Antibody Fv variants against a DUF3718 domain-containing protein

The target was a DUF3718 domain-containing protein from Gammaproteobacteria: MKKTLLLASLIAASVTFAPVTKADNISLRICEYVAANDKNRLRSFMKQNKLKIRTLFGSIECNGQNLLVFAASNSALETGEFIIGKVPSKEVAKHIAEIGKYSKHLEEEAKERVK

The starting binder was an antibody Fv: VH: EVQLVESGGGLVQPGGSLRLSCAASGFTFSNFWMNWVRQAPGKGLEWVGEIKSKANGGTTHYAESVKGRFTISRDDSKNSLYLQMNSLKTEDTAVYYCARGIILAPNGLGPVTIMDPWGQGTTVTVSS VL: DIVMTQTPLSLSVTPGQPASISCKSSQSLVDSDGRTQLNWVLQKPGQSPQRLIYEVSNLASGVPDRFSGSGSGTDFTLKISRVEAEDVGVYYCMQVLEGTTFGQGTKLEIK

Residues are numbered sequentially along each chain. Binder residues are marked heavy or light, and unmarked residues belong to the target. All structures and binding outcomes were computational estimates, and none was measured.

The site centered on the target helix bearing D24, S27, L28, C31 and E32. Heavy L104, P106, L109 and V112 of CDR-H3 packed against it, while heavy A105 and N107 formed backbone hydrogen bonds with the target's loop residues N63 and E61. Light R51 made a salt bridge with E32, light Y54 lay against L28 and E32, and heavy W33 met K3 near the target's N-terminus. Each step modified the best design so far, called the parent.

Step 1 combined light R35Y + light S61H. Light R35 in CDR-L1 had grazed V20, and light S61 in CDR-L2 had contacted Y33 and hydrogen-bonded to D38. Given these changes, the variant was expected to fall short of the parent in binding. It could not be placed reliably on the target, so contacts offered no explanation, and neither change could be blamed alone.

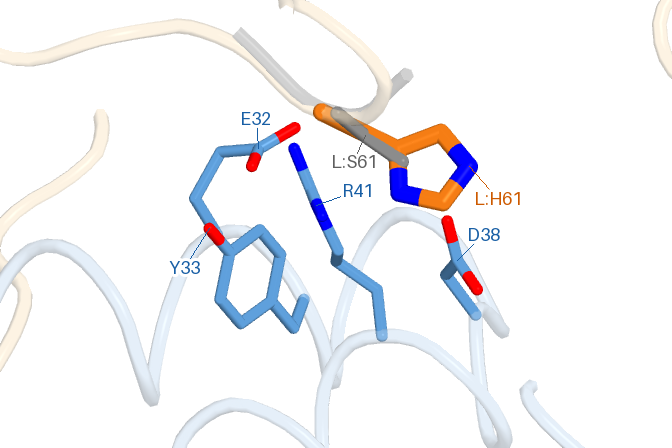
Light S61H, laid onto the parent's pose near E32, Y33, D38 and R41, with the old side chain gray, the new one orange and target residues blue. Throughout, dashed lines are the polar contacts of just the one model drawn; the text follows the consensus of the predictions, so the two can differ.

Step 2 combined heavy N56D + heavy T113Y. Heavy N56 in CDR-H2 had brushed T4, L5 and L6, and heavy T113 in CDR-H3 had scarcely reached K3. Predicted binding was better than the parent's, and both changes were carried forward. The tyrosine packed against K3 and hydrogen-bonded to its backbone, whereas the aspartate made no persistent contact. A firmer hold on the N-terminal segment may have helped, although this step did not separate the two changes.

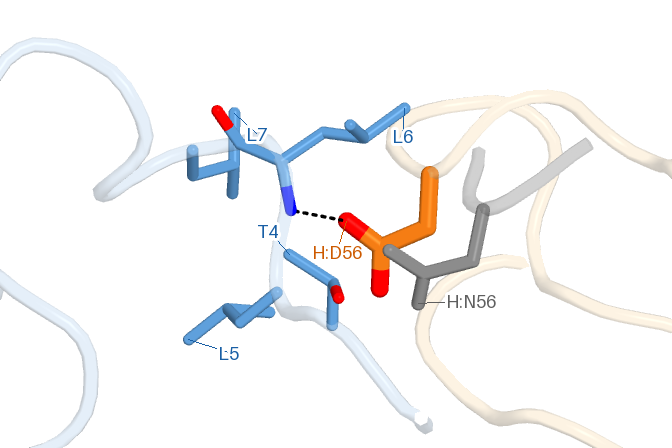
Heavy N56D with T4, L5, L6 and L7.

Step 3 introduced heavy N107H in CDR-H3. The asparagine had hydrogen-bonded to the backbone of S59 and E61 and rested against I60. With histidine in place, the binder appeared to match the parent in predicted binding, and the parent was retained. Only the backbone pairing with E61 remained at this position, suggesting that the asparagine's side-chain bonds were dispensable.

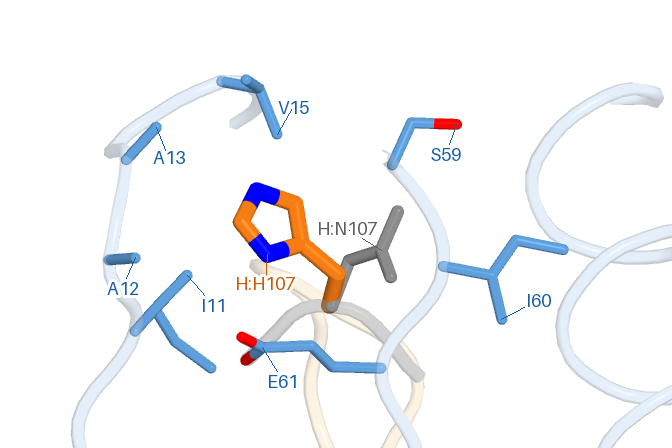
Heavy N107H with nearby target residues, including S59, I60 and E61.

Step 4 made heavy D56F, replacing an aspartate that had no stable partner on the target. The change was predicted to be strongly detrimental to binding and was dropped. No reliable pose emerged, leaving the cause uncertain, but the position may have suited a small, charged side chain better than a bulky aromatic one.

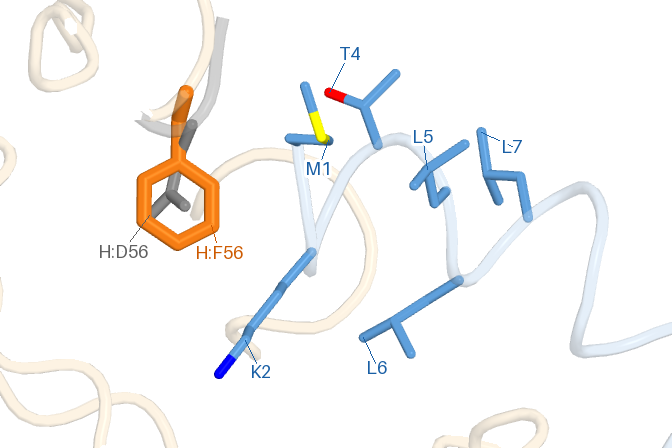
Heavy D56F with M1, K2 and T4 through L7.

Step 5 tested light R35M. In this parent, the arginine formed a salt bridge with D24. When the change was made, computed binding went down, so arginine stayed. Methionine packed against V20 and L28, while heavy L104 and light Y54 lost their packing with L28. The new nonpolar contacts apparently did not compensate for the lost charge pair and the disturbed packing.

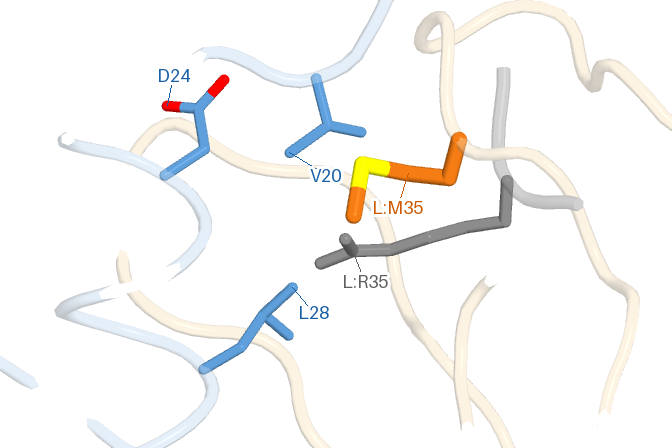
Light R35M with V20, D24 and L28.

Step 6 made heavy N107I, replacing the asparagine that engaged S59, I60 and E61. Its modelled effect was to reduce binding, and it was not kept. Isoleucine preserved the backbone pairing with E61 and packed against that residue. Because histidine had lost the same side-chain bonds without penalty, the cost may have come from placing a branched, nonpolar group beside a polar loop.

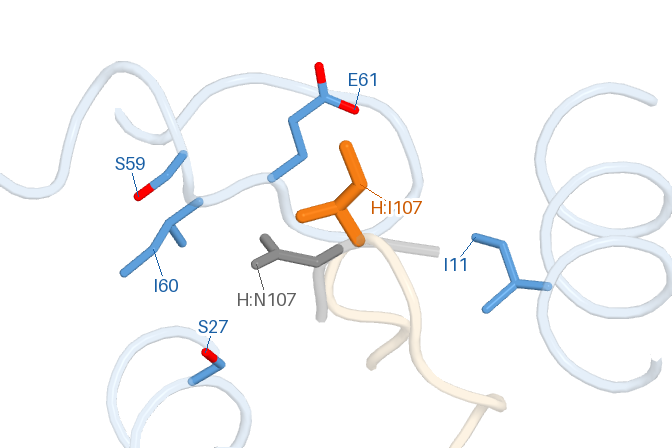
Heavy N107I with I11, S27, S59, I60 and E61.

Step 7 introduced light G34S in CDR-L1, where glycine had lightly touched F17, A18 and V20. The variant was expected to surpass the parent in binding and became the new parent. Serine only grazed V20, light V30 lost contact with F17, and light E55 came close to the similarly charged D24. These contacts did not explain the gain, though replacing a flexible glycine might have steadied the loop.

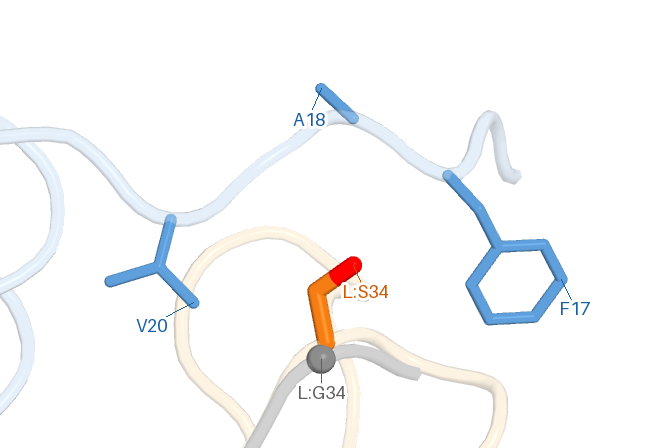
Light G34S with F17, A18 and V20.

Step 8 tested heavy N107K, where asparagine still hydrogen-bonded to the backbone of S59 and E61. Computed binding after the change was better than the parent's, and lysine was carried forward. It kept the backbone pairing and packed against E61, while neighboring heavy P106 gained contact with C31. Isoleucine had also packed against E61, so lysine's advantage plausibly lay in its flexibility and positive charge beside the glutamate, although no salt bridge was seen.

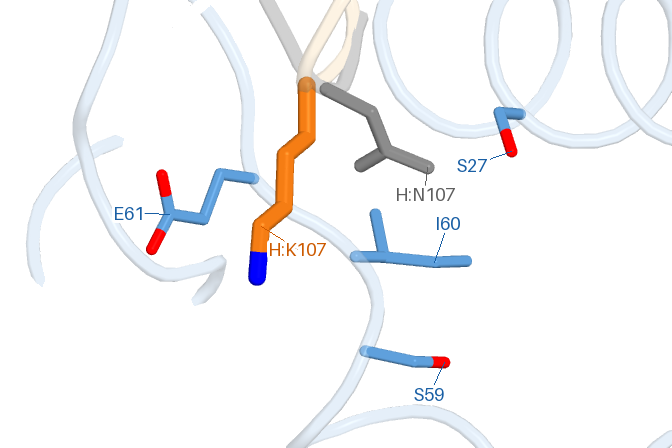
Heavy N107K with S27, S59, I60 and E61.

Step 9 made heavy D56N, restoring the starting residue. By now, the aspartate lay against L6 and hydrogen-bonded to the backbone of L7. With asparagine in place, the binder was predicted to underperform the parent by a wide margin, and aspartate stayed. Asparagine held no lasting contact, and heavy W33, E50 and Y113 all lost interactions with the target's K3. This single change showed that the aspartate mattered in the models, perhaps because its carboxylate accepted a backbone hydrogen bond more strongly and helped position the lysine-bearing N-terminus.

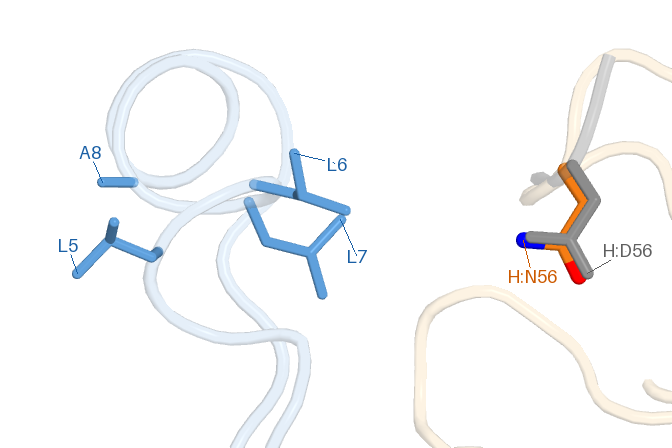
Heavy D56N with L5, L6, L7 and A8.

Step 10 combined light N58T + light V96S. Light N58 in CDR-L2 had packed against R29, and light V96 in CDR-L3 against K3. The pair was predicted to be highly detrimental to binding and was discarded. Threonine still contacted R29, but serine had no consistent partner. Losing nonpolar support for K3 was a plausible cause, though neither change was tested alone.

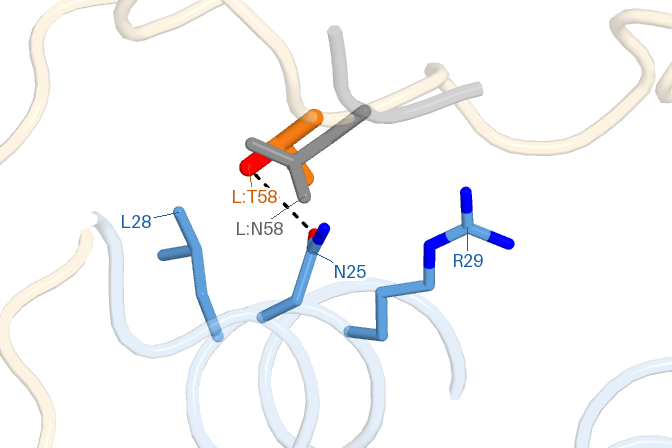
Light N58T with N25, L28 and R29.

Step 11 introduced heavy L109H in CDR-H3, where leucine had rested against D24. Modelled binding stayed level, and the parent was kept. Histidine retained the packing and added a hydrogen bond to D24, but heavy P106 lost contact with C31 and light S32 lost a hydrogen bond to K2. The gain and losses may have cancelled out.

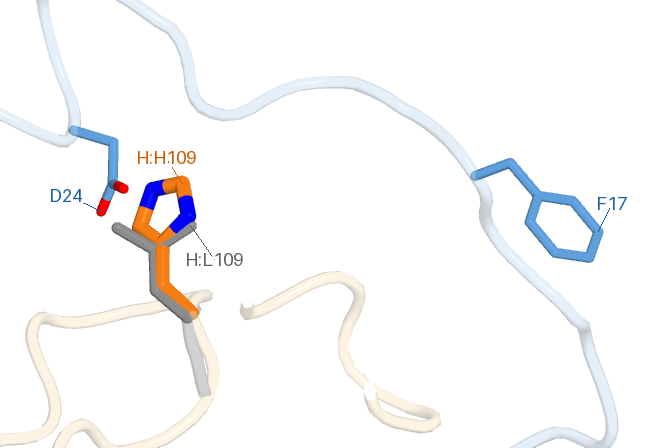
Heavy L109H with F17 and D24.

Step 12 made the framework change light Y54E. The tyrosine had packed against L28 and E32. The predicted effect was to reduce binding, so tyrosine remained. Glutamate formed a salt bridge with R29, but light N58 lost its contact there, and light R51 came near the positive charge of R29. The aromatic ring's broad contact with the helix was probably worth more than the new charge pair.

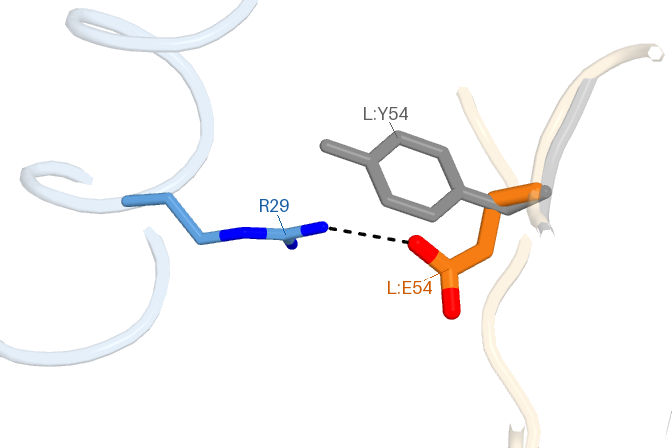
Light Y54E with R29, the parent laid onto the variant's pose.

Step 13 tested heavy N31K in CDR-H1, where asparagine had only skimmed S73. The variant was expected to equal the parent in binding and was not adopted. Lysine touched S73 just as lightly, consistent with a tolerant position at the edge of the interface.

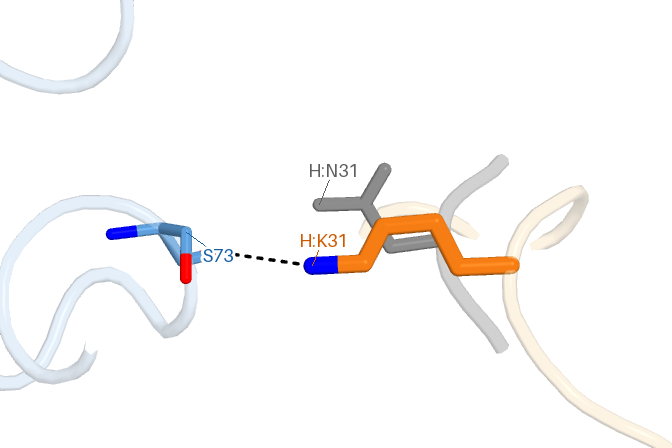
Heavy N31K with S73.

Step 14 made light L97Q in CDR-L3, where leucine had marginal contact with M1, K2 and K3. Predicted binding was on par with that of the parent, which was retained. Glutamine likewise only brushed K2 and K3, suggesting that neither side chain contributed much.

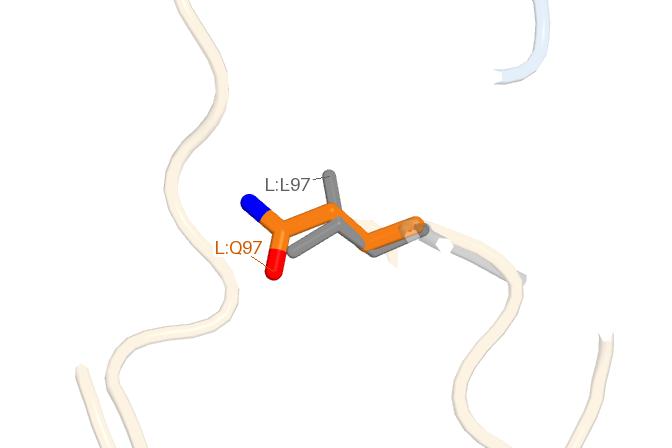
Light L97Q, with no target residue close enough to be drawn.

Step 15 combined heavy Y113V + light G99V. The tyrosine had packed against K3 and hydrogen-bonded to its backbone, while light G99 in CDR-L3 had grazed M1 and K3. With both valines in place, the binder appeared to underperform the parent in computed binding, and they were dropped. Neither valine made a stable contact, light S32 lost its bond to K2, and light V96 lost contact with K3. A looser hold on the N-terminus was the likely cause, but the share of each change was unresolved.

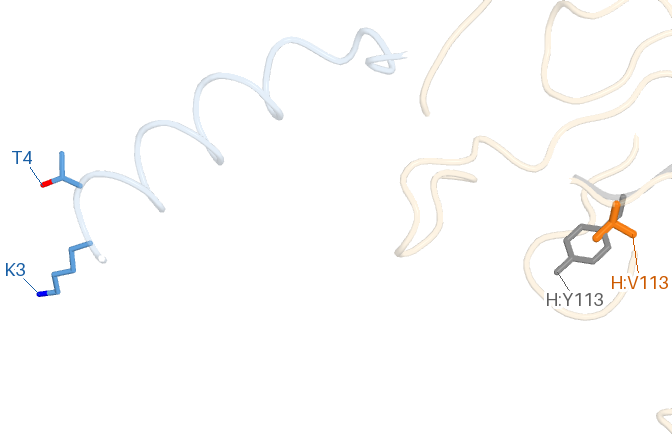
Heavy Y113V with K3 and T4.

The best design overall came from step 8 and carried heavy N56D + heavy N107K + heavy T113Y + light G34S: VH: EVQLVESGGGLVQPGGSLRLSCAASGFTFSNFWMNWVRQAPGKGLEWVGEIKSKADGGTTHYAESVKGRFTISRDDSKNSLYLQMNSLKTEDTAVYYCARGIILAPKGLGPVYIMDPWGQGTTVTVSS VL: DIVMTQTPLSLSVTPGQPASISCKSSQSLVDSDSRTQLNWVLQKPGQSPQRLIYEVSNLASGVPDRFSGSGSGTDFTLKISRVEAEDVGVYYCMQVLEGTTFGQGTKLEIK

It was predicted to bind far better than the starting design, with moderate confidence in its modelled interface.

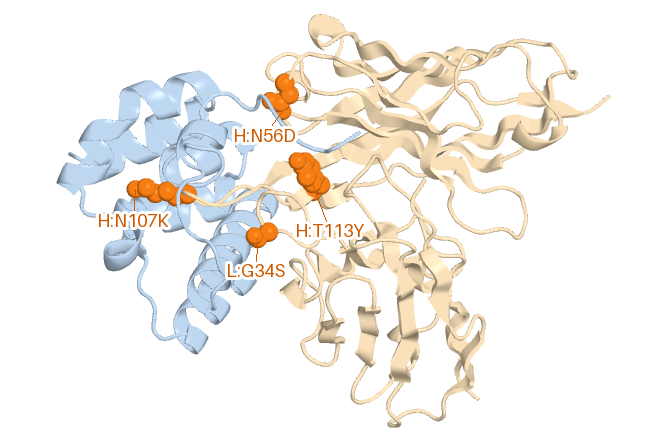
The whole final complex, with the target pale blue, the binder pale orange and the side chains that differ from the start as orange spheres.

Overall, the predictions favored a binder that engaged three parts of the target. At the N-terminus, they favored aspartate at heavy 56 beside L6 and L7, with K3 surrounded by aromatic heavy W33 and Y113, acidic heavy E50 and nonpolar light V96, although the separate contributions of those surrounding residues were not established. On the helix, they favored arginine at light 35 opposite D24 and tyrosine at light 54 against L28 and E32, alongside the unchanged nonpolar CDR-H3 contacts and the light R51 salt bridge. Along the E61 to N63 loop, they favored backbone pairing, with a flexible, positive lysine at heavy 107. Serine was preferred to glycine at light 34, while heavy 31, heavy 109 and light 97 tolerated the polar replacements tried. The predictions argued against asparagine or phenylalanine at heavy 56, isoleucine at heavy 107, stripping side-chain support from K3, and exchanging the charge of light R35 or the ring of light Y54 for a different kind of contact.